# Designing a minibinder for a Sinorhizobium hemerythrin-like domain-containing protein

Target sequence: MTRQQRAVVWAKPAKEVARRLHPHFVREEEFALPPLSLLGALATGKLAPGMTDVLALTDRLEAELSGMLGEHKEIVAALGDLVAAVKAENMPKYTVFAQKLVLHARTEEEVLYPAAILVGHYVKRVLGR

Starting minibinder: QEIEEEILEEAMEEAEELLEHHKEAKKILKKLFKKVKDDDEEDEEEIIELIRKLLKILPKIFAIKIIAKILILIVLFFLIKKADDDDDDDQ

In silico complex, binder last:
């Protein structure tokens, strides 16, 4: 066997997916997901200590939304390369997790990010902003 | 290998659960955006009730997302490590 036969075809796509996921997860944790923690307080009708501070995060999410969606597109493309590689190596079980990650990205775009944006909209309404 | 297969099976099951919660949350959010935009004082009780319904669903979606993130990172680690181990044998 040669060194080239030992270089697996999925290694580069897998590393590319990981390389793109890390900074994306950091941005989500920094500003996109934390506003969701305020929903419990909003459901009680009580004012919460973090209401004003949350607007900085939700304003940033709205301003950077197209960038977050672009990162999803790049991750999905890298997953496509990984899927092709694992199929070529007759490892089809690994295609299922990639397809499920696409669903998670769609849920962020259609549920989690809009819910965080909704928090900001409702807080502005409550505070008269 | 057995641990790897368990991880892959868990990832497959969680995606189906996520889809169910996704559809429900999306319906609630559509109503919430409409009512918050209308700025009608009579809607305030309904807005709070919709937020309560959303609060019952979103933690489930968030938990599934966190588990899925951990699982995909583990699966990516397995794939990358497998490739690196094959390269390291050439020392």
């Amino acid at each position: 066997m040669t060194r080239q036969q030992r270089a697996v075809v999925w290694a580069k796509p897998a590393k590319e997916v990981a390389r793109r996921l890390h900074p994306h997860f950091v941005r989500e944790e920094e500003f996109a997901l934390p506003p969701l923690s305020l929903l419990g307080a909003l459901a009680t009708g009580k004012l919460a200590p973090g209401m004003t501070d949350v607007l900085a995060l939700t304003d940033r999410l709205e301003a950077e939304l197209s960038g977050m969606l672009g990162e999803h597109k790049e991750i999905v493309a890298a997953l496509g390369d990984l899927v092709a590689a694992v199929k070529a190596e007759n490892m089809p079980k690994y295609t299922v997790f990639a397809q499920k990650l696409v669903l998670h990205a769609r849920t962020e775009e259609e549920v989690l990010y809009p819910a965080a944006i909704l928090v900001g909209h409702y807080v502005k309404r409550v505070l008269g902003r | 290998q057995e641990i790897e297969e368990e991880i892959l099976e868990e990832a497959m099951e969680e995606a189906e659960e996520l889809l169910e919660h996704h559809k429900e949350a999306k319906k609630i959010l559509k109503k919430l955006f409409k009512k918050v935009k209308d700025d009608d004082e009579e809607d305030e009780e309904e807005i709070i009730e919709l937020i309560r319904k959303l609060l019952k669903i979103l933690p489930k979606i968030f938990a599934i997302k966190i588990i899925a993130k951990i699982l995909i990172l583990i699966v990516l680690f397995f794939l990358i490590k497998k490739a690196d181990d094959d390269d390291d044998d050439d020392q």

All structures and effects described here come from computational prediction rather than measurement, and real binding may differ.

## L29F and L76N

The predicted consequence of L29F and L76N for complex formation is a large loss. In the binder's first helix, Phe29 gives up the target's Val111 and leans toward Leu118. In the second, Leu76 lies against the target's Ala14, Val17 and Ala18, whereas Asn76 only grazes Ala18. A polar amide probably suits that greasy patch poorly, but either replacement could be responsible. The starting design remains the parent, the best so far on which the next design is built.

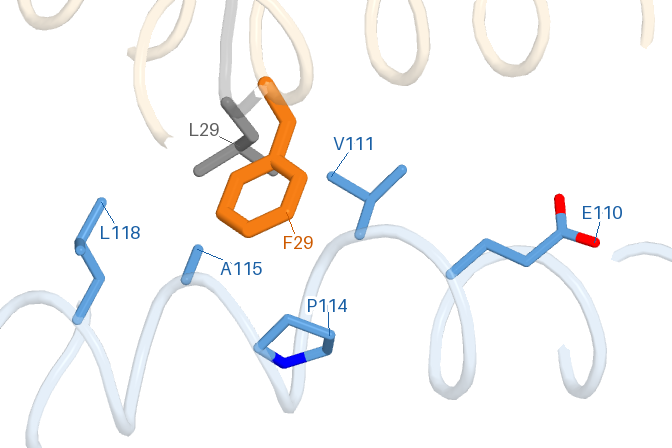
L29F beside the target's Val111, Pro114, Ala115 and Leu118, with the old side chain gray, the new one orange and target residues blue. These views use one predicted model apiece and draw its polar contacts as dashes; the description keeps to bonds found in a majority of the models.

## E4R, L54K and I80V

Compared with the parent, the binder carrying E4R, L54K and I80V shows a large loss of predicted affinity. Arg4 drops the hydrogen bond and packing that Glu4 has with the target's Tyr94, and Lys54 loses a faint touch on the target's Ala115. Val80 still meets the target's Ala14 and Lys15. The new positive charges are plausible suspects, though neither is tested alone.

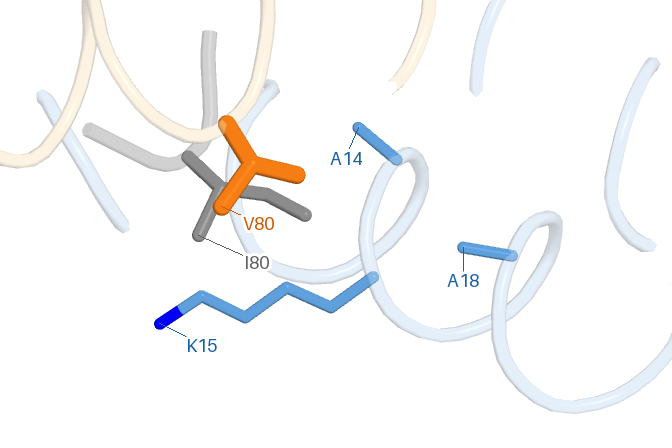
I80V with the target's Ala14, Lys15 and Ala18.

## E16Q and D89A

Modelled binding after E16Q and D89A is on par with the parent's. Neither position holds a steady contact with the target before or after, which probably explains why both negative charges can go. The parent is retained.

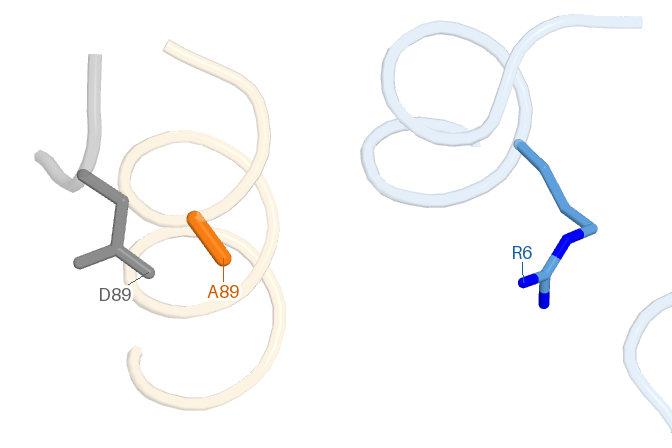
D89A and the target's Arg6.

## L18T and D39G

Following L18T and D39G, predicted affinity is roughly maintained. The shorter Thr18 lets go of the target's Leu103, His104 and Thr107. In the loop between the binder's helices, Gly39 trades the aspartate's salt bridge to the target's Arg125 for a backbone hydrogen bond. Both changes may be harmless, or they may cancel, and neither is kept here.

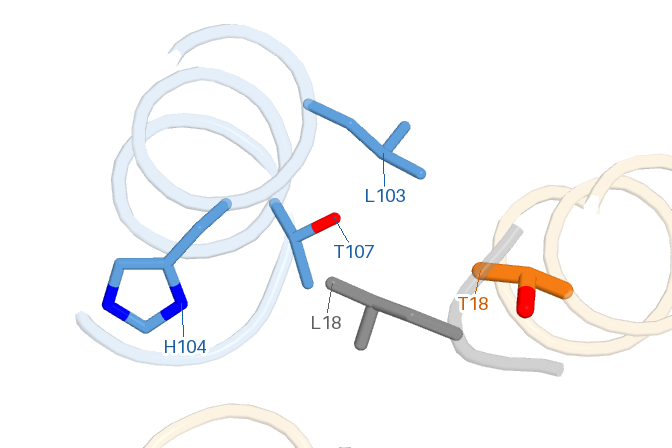
L18T with the target's Leu103, His104 and Thr107.

## F33I, R52L and I61F

Built from the parent, the variant with F33I, R52L and I61F is predicted to be a much weaker binder. No reliable bound arrangement emerges, so there are no new contacts to read. In the parent, Phe33 covers the target's Pro114, Ile117 and Leu118, Arg52 hydrogen-bonds to the backbone of its Ala43, and Ile61 touches its Leu112. Disturbing these separate sites together may be too much.

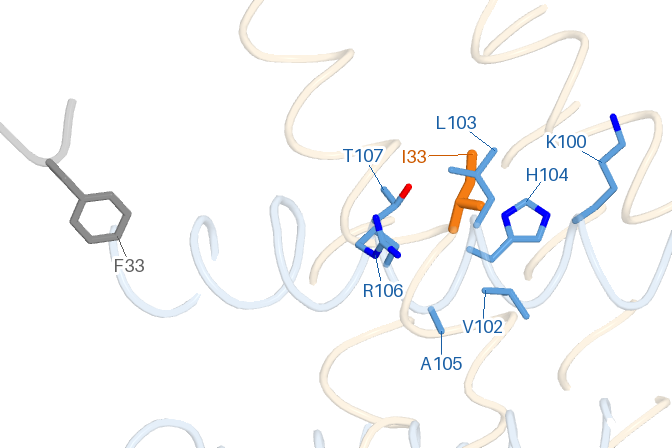
F33I, with the variant overlaid on the parent's pose, and the target's residues Lys100 and Val102 through Thr107.

## A15V and L29E

For A15V and L29E, the expected effect on complex formation is a large loss. Val15 rests on the target's Lys100 just as alanine does. Glu29, however, puts a carboxylate among the target's nonpolar Val111, Ala115 and Leu118, and no longer reaches Pro114. Together with the earlier phenylalanine, this suggests that both size and polarity matter at binder position 29.

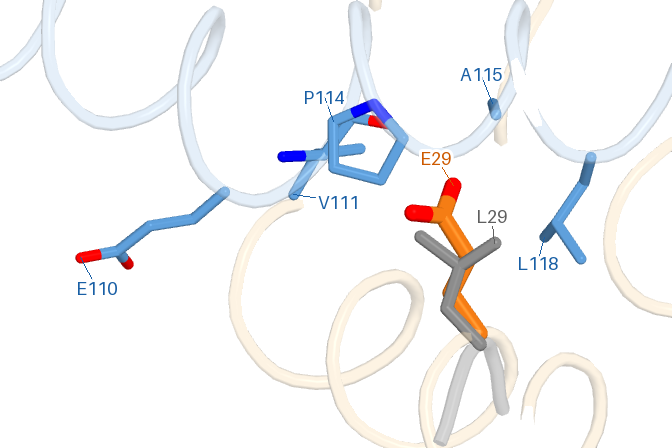
L29E among the target's Glu110, Val111, Pro114, Ala115 and Leu118.

## L55D and D87S

Relative to the parent, the binder with L55D and D87S shows a gain in predicted affinity. Leu55, in the second helix, simply lies against the target's Leu39 and Gly40. Asp55 keeps the Leu39 contact and adds a hydrogen bond to the Gly40 backbone, while the binder's Ile51 and Leu54 pick up packing nearby.

Position 87 only brushes the target with either side chain. Asp55 is thus the likelier contributor, though it is not isolated. This design becomes the parent.

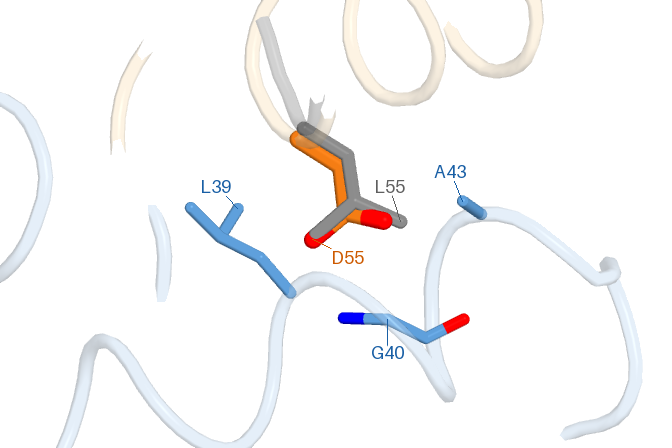
L55D with the target's Leu39, Gly40 and Ala43.

## I51A, F62Y and K65L

With I51A, F62Y and K65L, computed binding is about level with the parent's. Ala51 keeps the target's Ala43 but loses Leu42 and Tyr122, and Tyr62 stays on the target's Leu33. Leu65 gives up salt bridges to the target's Glu28 and Glu108, settling against His104, Thr107 and Leu112. New packing may offset the losses. The parent stands.

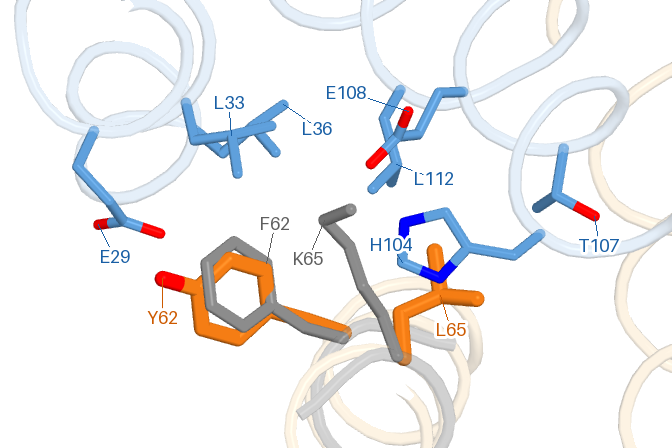
K65L and F62Y with the target's Leu33, His104, Thr107, Glu108 and Leu112.

## A83G and Q91N

Predicted affinity holds steady after A83G and Q91N. Without its methyl group, Gly83 only skims the target's Ala7 and Ala11, while the binder's Asp84 gains a salt bridge to the target's Lys15. The binder's last residue has no lasting contact in either form. This end seems forgiving, and the parent is unchanged.

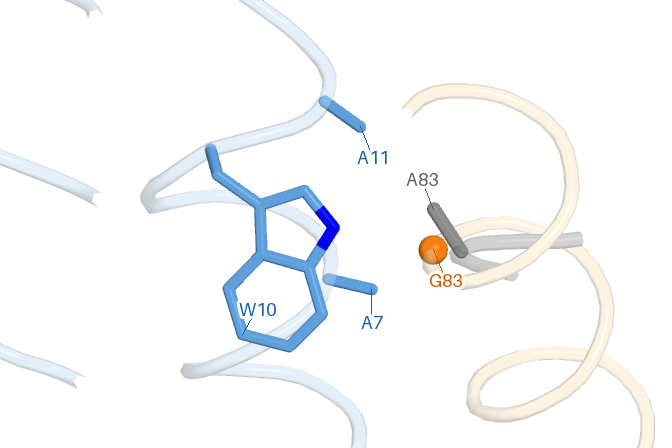
A83G with the target's Ala7, Trp10 and Ala11.

## L32I and K82T

The variant with L32I and K82T is expected to bind more weakly than the parent. Thr82 hardly reaches the target's Trp10, on which the long lysine rests. Ile32 still meets the target's Leu118, but the binder's Leu29 loses that same partner and its Phe33 loses the target's Ile117. A beta-branched residue may unsettle this stretch of the first helix, although the two effects cannot be separated.

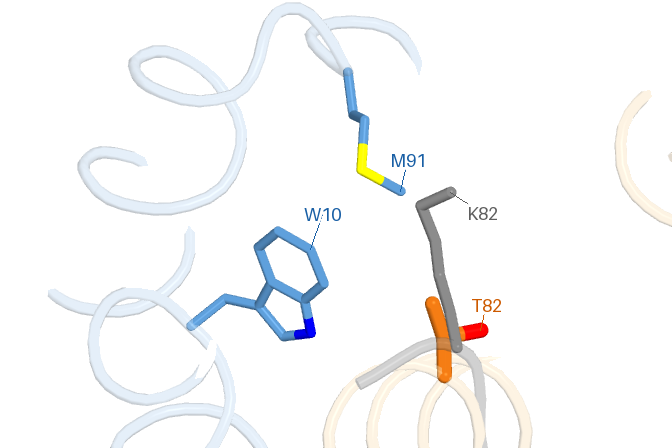
K82T with the target's Trp10 and Met91.

## F62T, I72M and L76Y

Together, F62T, I72M and L76Y bring a predicted loss in complex formation. Thr62 shifts from the target's Leu33 to Leu112. Met72 leaves the target's Phe97 and Leu101 for Ala18 and His22, keeping Leu21. Tyr76, like asparagine before it, makes only glancing contact with the target's Ala18. The second helix appears to lose its close hydrophobic fit, with no single replacement clearly to blame.

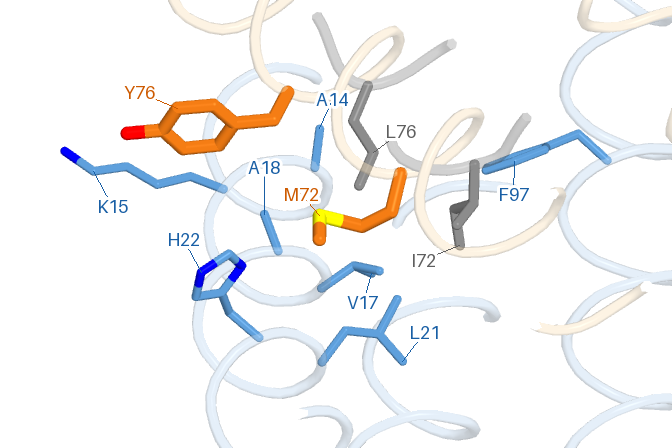
I72M and L76Y with the target's Ala14, Val17, Ala18, Leu21, His22 and Phe97.

## L29F, I48F and V75L

Against the parent, the binder carrying L29F, I48F and V75L shows a steep drop in modelled affinity. Its placement on the target is too uncertain to assign contacts. All three side chains grow: Leu29 normally nests among the target's Val111, Pro114, Ala115 and Leu118, Val75 sits on its Tyr94 and Phe97, and Ile48 is peripheral. Crowding is a reasonable guess, and every design so far that alters Leu29 fares much worse.

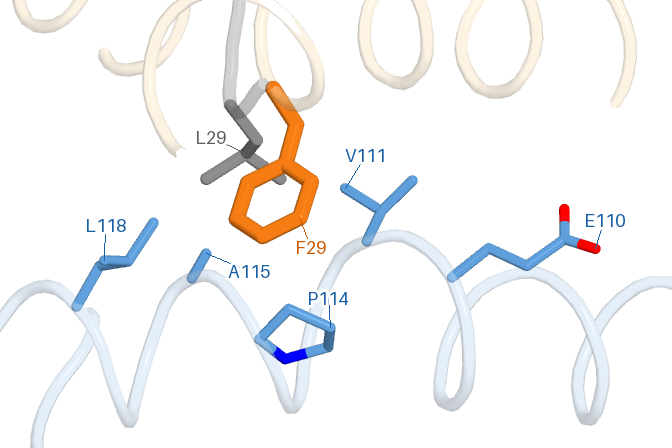
L29F with the target's Val111, Pro114, Ala115 and Leu118.

## D39G, K65H and K69R

Predicted binding after D39G, K65H and K69R is better than the parent's. His65 exchanges the lysine's salt bridges for hydrogen bonds to the target's His104 and Glu108. Arg69 keeps the target's Phe25 and Glu29, and now also packs against His104 and pairs with Glu28 and Glu108. Its broad guanidinium group suits such an acidic cluster, and it takes over the partners that Lys65 releases.

In the loop, Gly39 makes a backbone hydrogen bond to the target's Arg125, which Asp39 scarcely touches in this parent. D39G brought no gain alongside L18T, so the pair at 65 and 69 may matter more, but the credit remains shared. All three carry forward in the new parent.

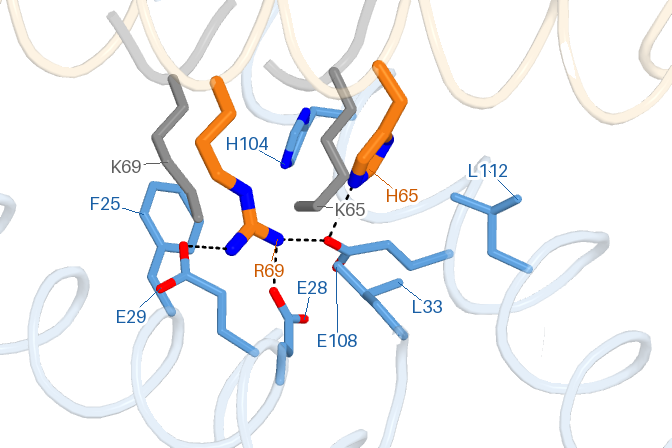
K65H and K69R with the target's Phe25, Glu28, Glu29, His104, Glu108 and Leu112.

## A11M and R52K

After A11M and R52K, computed affinity stays about where it was. Met11 reaches the target's Lys100 more fully than alanine does. Lys52 still lies against the target's Ala43 but lacks arginine's hydrogen bond to its backbone. These look like small or offsetting changes, and the parent is kept.

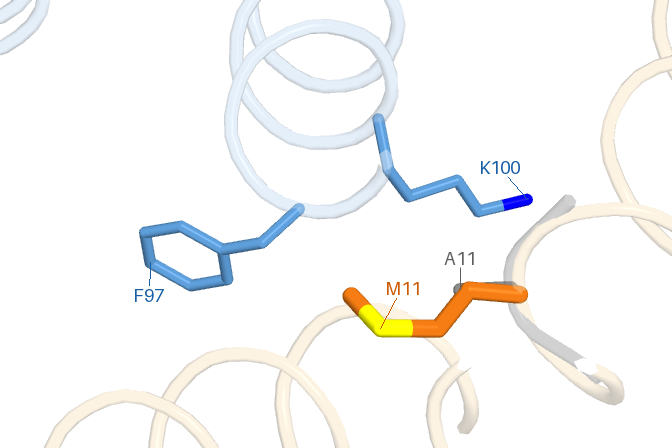
A11M with the target's Phe97 and Lys100.

## L79M, K82D and D84E

The variant with L79M, K82D and D84E is predicted to be neither stronger nor weaker than the parent. Met79 preserves packing on the target's Trp10, Leu82 and Tyr94, and Glu84 preserves the salt bridge to its Lys15. Asp82 loses the target's Trp10 and Met91 at no evident cost, which points more toward L32I in the earlier design with K82T. None is adopted.

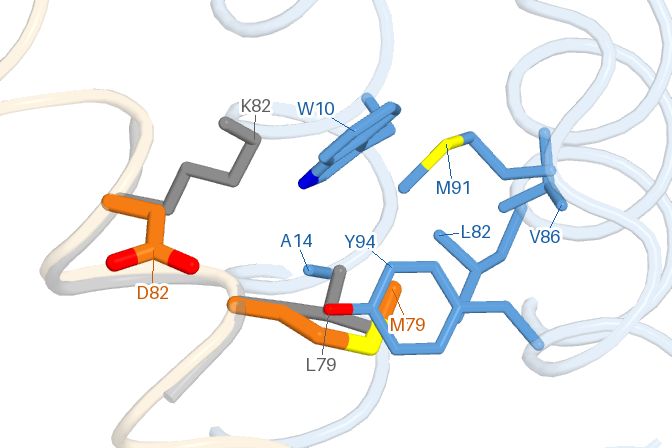
L79M and K82D with the target's Trp10, Leu82, Met91 and Tyr94.

## A15G and L76I

A15G and L76I make no appreciable difference to predicted complex formation. Binder position 15 is barely in contact either way. Ile76 keeps leucine's hold on the target's Val17, Ala18 and Phe97. Set beside asparagine and tyrosine, this suggests that the site prefers a medium-sized aliphatic side chain. The parent stays.

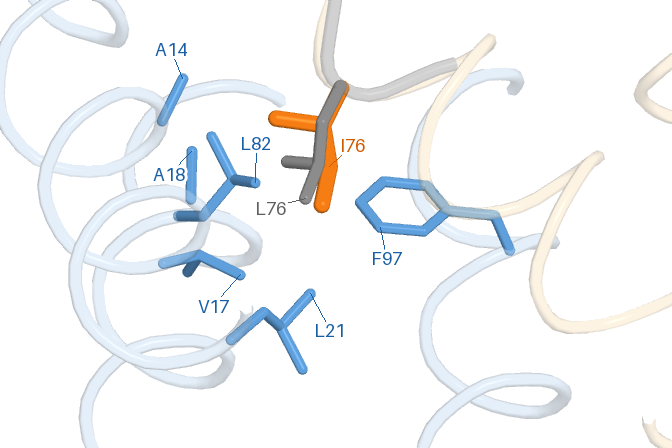
L76I with the target's Ala14, Val17, Ala18 and Phe97.

## V36D, L73H and A83L

In comparison with the parent, the binder carrying V36D, L73H and A83L loses predicted affinity. His73 stays on the target's Phe25, and Leu83 on its Trp10 and Ala11. Asp36 gains a hydrogen bond to the target's His121 and a salt bridge to Arg125, but abandons Leu118.

Nearby, the binder's Gly39 and Asp40 lose their backbone hydrogen bonds to the target's Arg125, and its Glu44 loses the one to Tyr122. The new charge may disrupt more than it adds, though the other replacements could contribute.

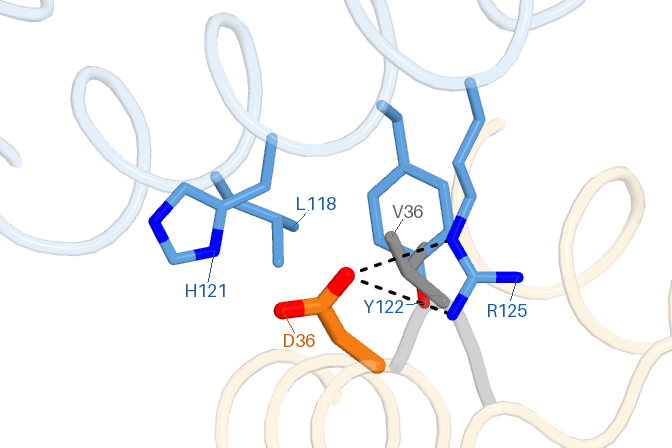
V36D with the target's Leu118, His121, Tyr122 and Arg125.

## A11M and D84E

Expected binding with A11M and D84E matches that of the parent. Met11 packs against the target's Phe97 and Lys100, with a backbone hydrogen bond to the latter, while Glu84 this time misses the salt bridge to the target's Lys15. Again the added methionine contacts come without a net gain, and the parent remains.

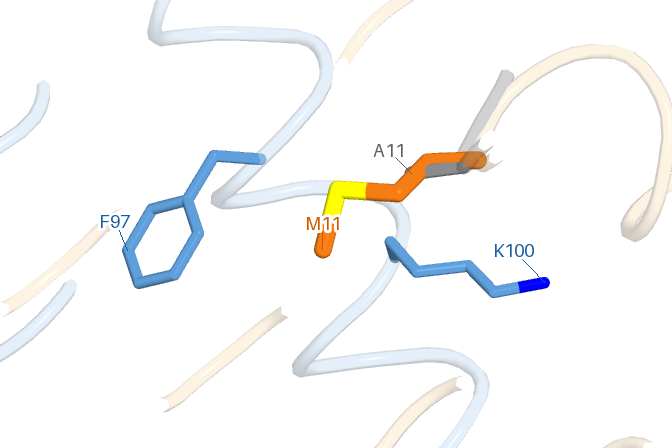
A11M beside the target's Phe97 and Lys100.

## E44Q and F62L

Modelled affinity is maintained following E44Q and F62L. Gln44 keeps the hydrogen bond to the target's Tyr122 and turns the salt bridge with Arg125 into a hydrogen bond. Leu62 covers the target's Leu33 and Leu36, as phenylalanine does. Neither the charge nor the ring seems essential, and the parent is retained.

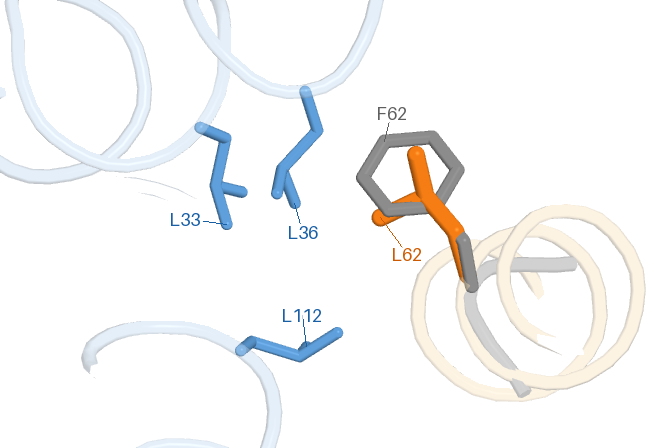
F62L with the target's Leu33, Leu36 and Leu112.

## The resulting design

The best design overall carries D39G, L55D, K65H, K69R and D87S. It is predicted to bind better than the starting minibinder, with a confidently modelled interface.

Final sequence: QEIEEEILEEAMEEAEELLEHHKEAKKILKKLFKKVKDGDEEDEEEIIELIRKLDKILPKIFAIHIIARILILIVLFFLIKKADDDSDDDQ

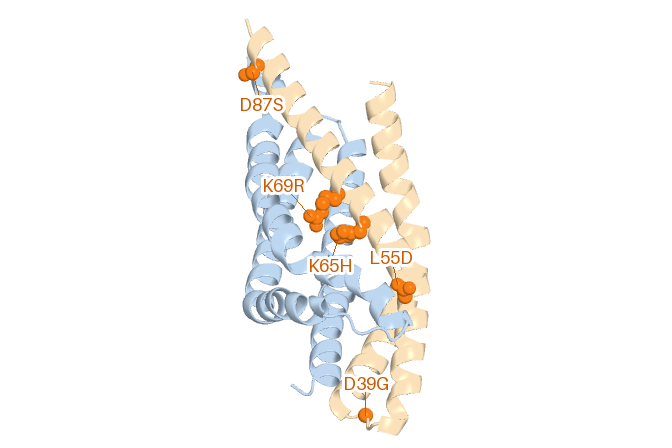
The final complex, with the target pale blue, the binder pale orange and side chains that differ from the start as orange spheres.

## What this target wants from a binder

Because replacements always come in groups, preferences at single positions are inferences. On the binder's first helix, the predictions favor Leu29, Leu32, Phe33 and Val36 as a nonpolar face against the target's surface from Val111 to Tyr122. Leu29 looks the least negotiable.

On the second helix, they favor aliphatic side chains at 72, 75, 76 and 79, facing the target's Trp10, Val17, Tyr94 and Phe97. Position 76 accepts leucine or isoleucine, position 79 leucine or methionine, and position 62 phenylalanine, tyrosine or leucine.

The predicted gains come with polar groups that have partners: His65 and Arg69 at the target's His104 and its glutamates 28, 29 and 108, and Asp55 near the target's Gly40, although that hydrogen bond is absent from the final model. The favored loop includes Gly39 and offers its backbone to the target's Arg125, supported by glutamate or glutamine at binder position 44.

The predictions argue against bulk or charge at binder position 29, asparagine or tyrosine at 76, and aspartate at 36, and they advise caution with added positive charge at 4 and 54. Extra contacts at 11 bring no predicted benefit, and the binder's C-terminal tail appears to tolerate change.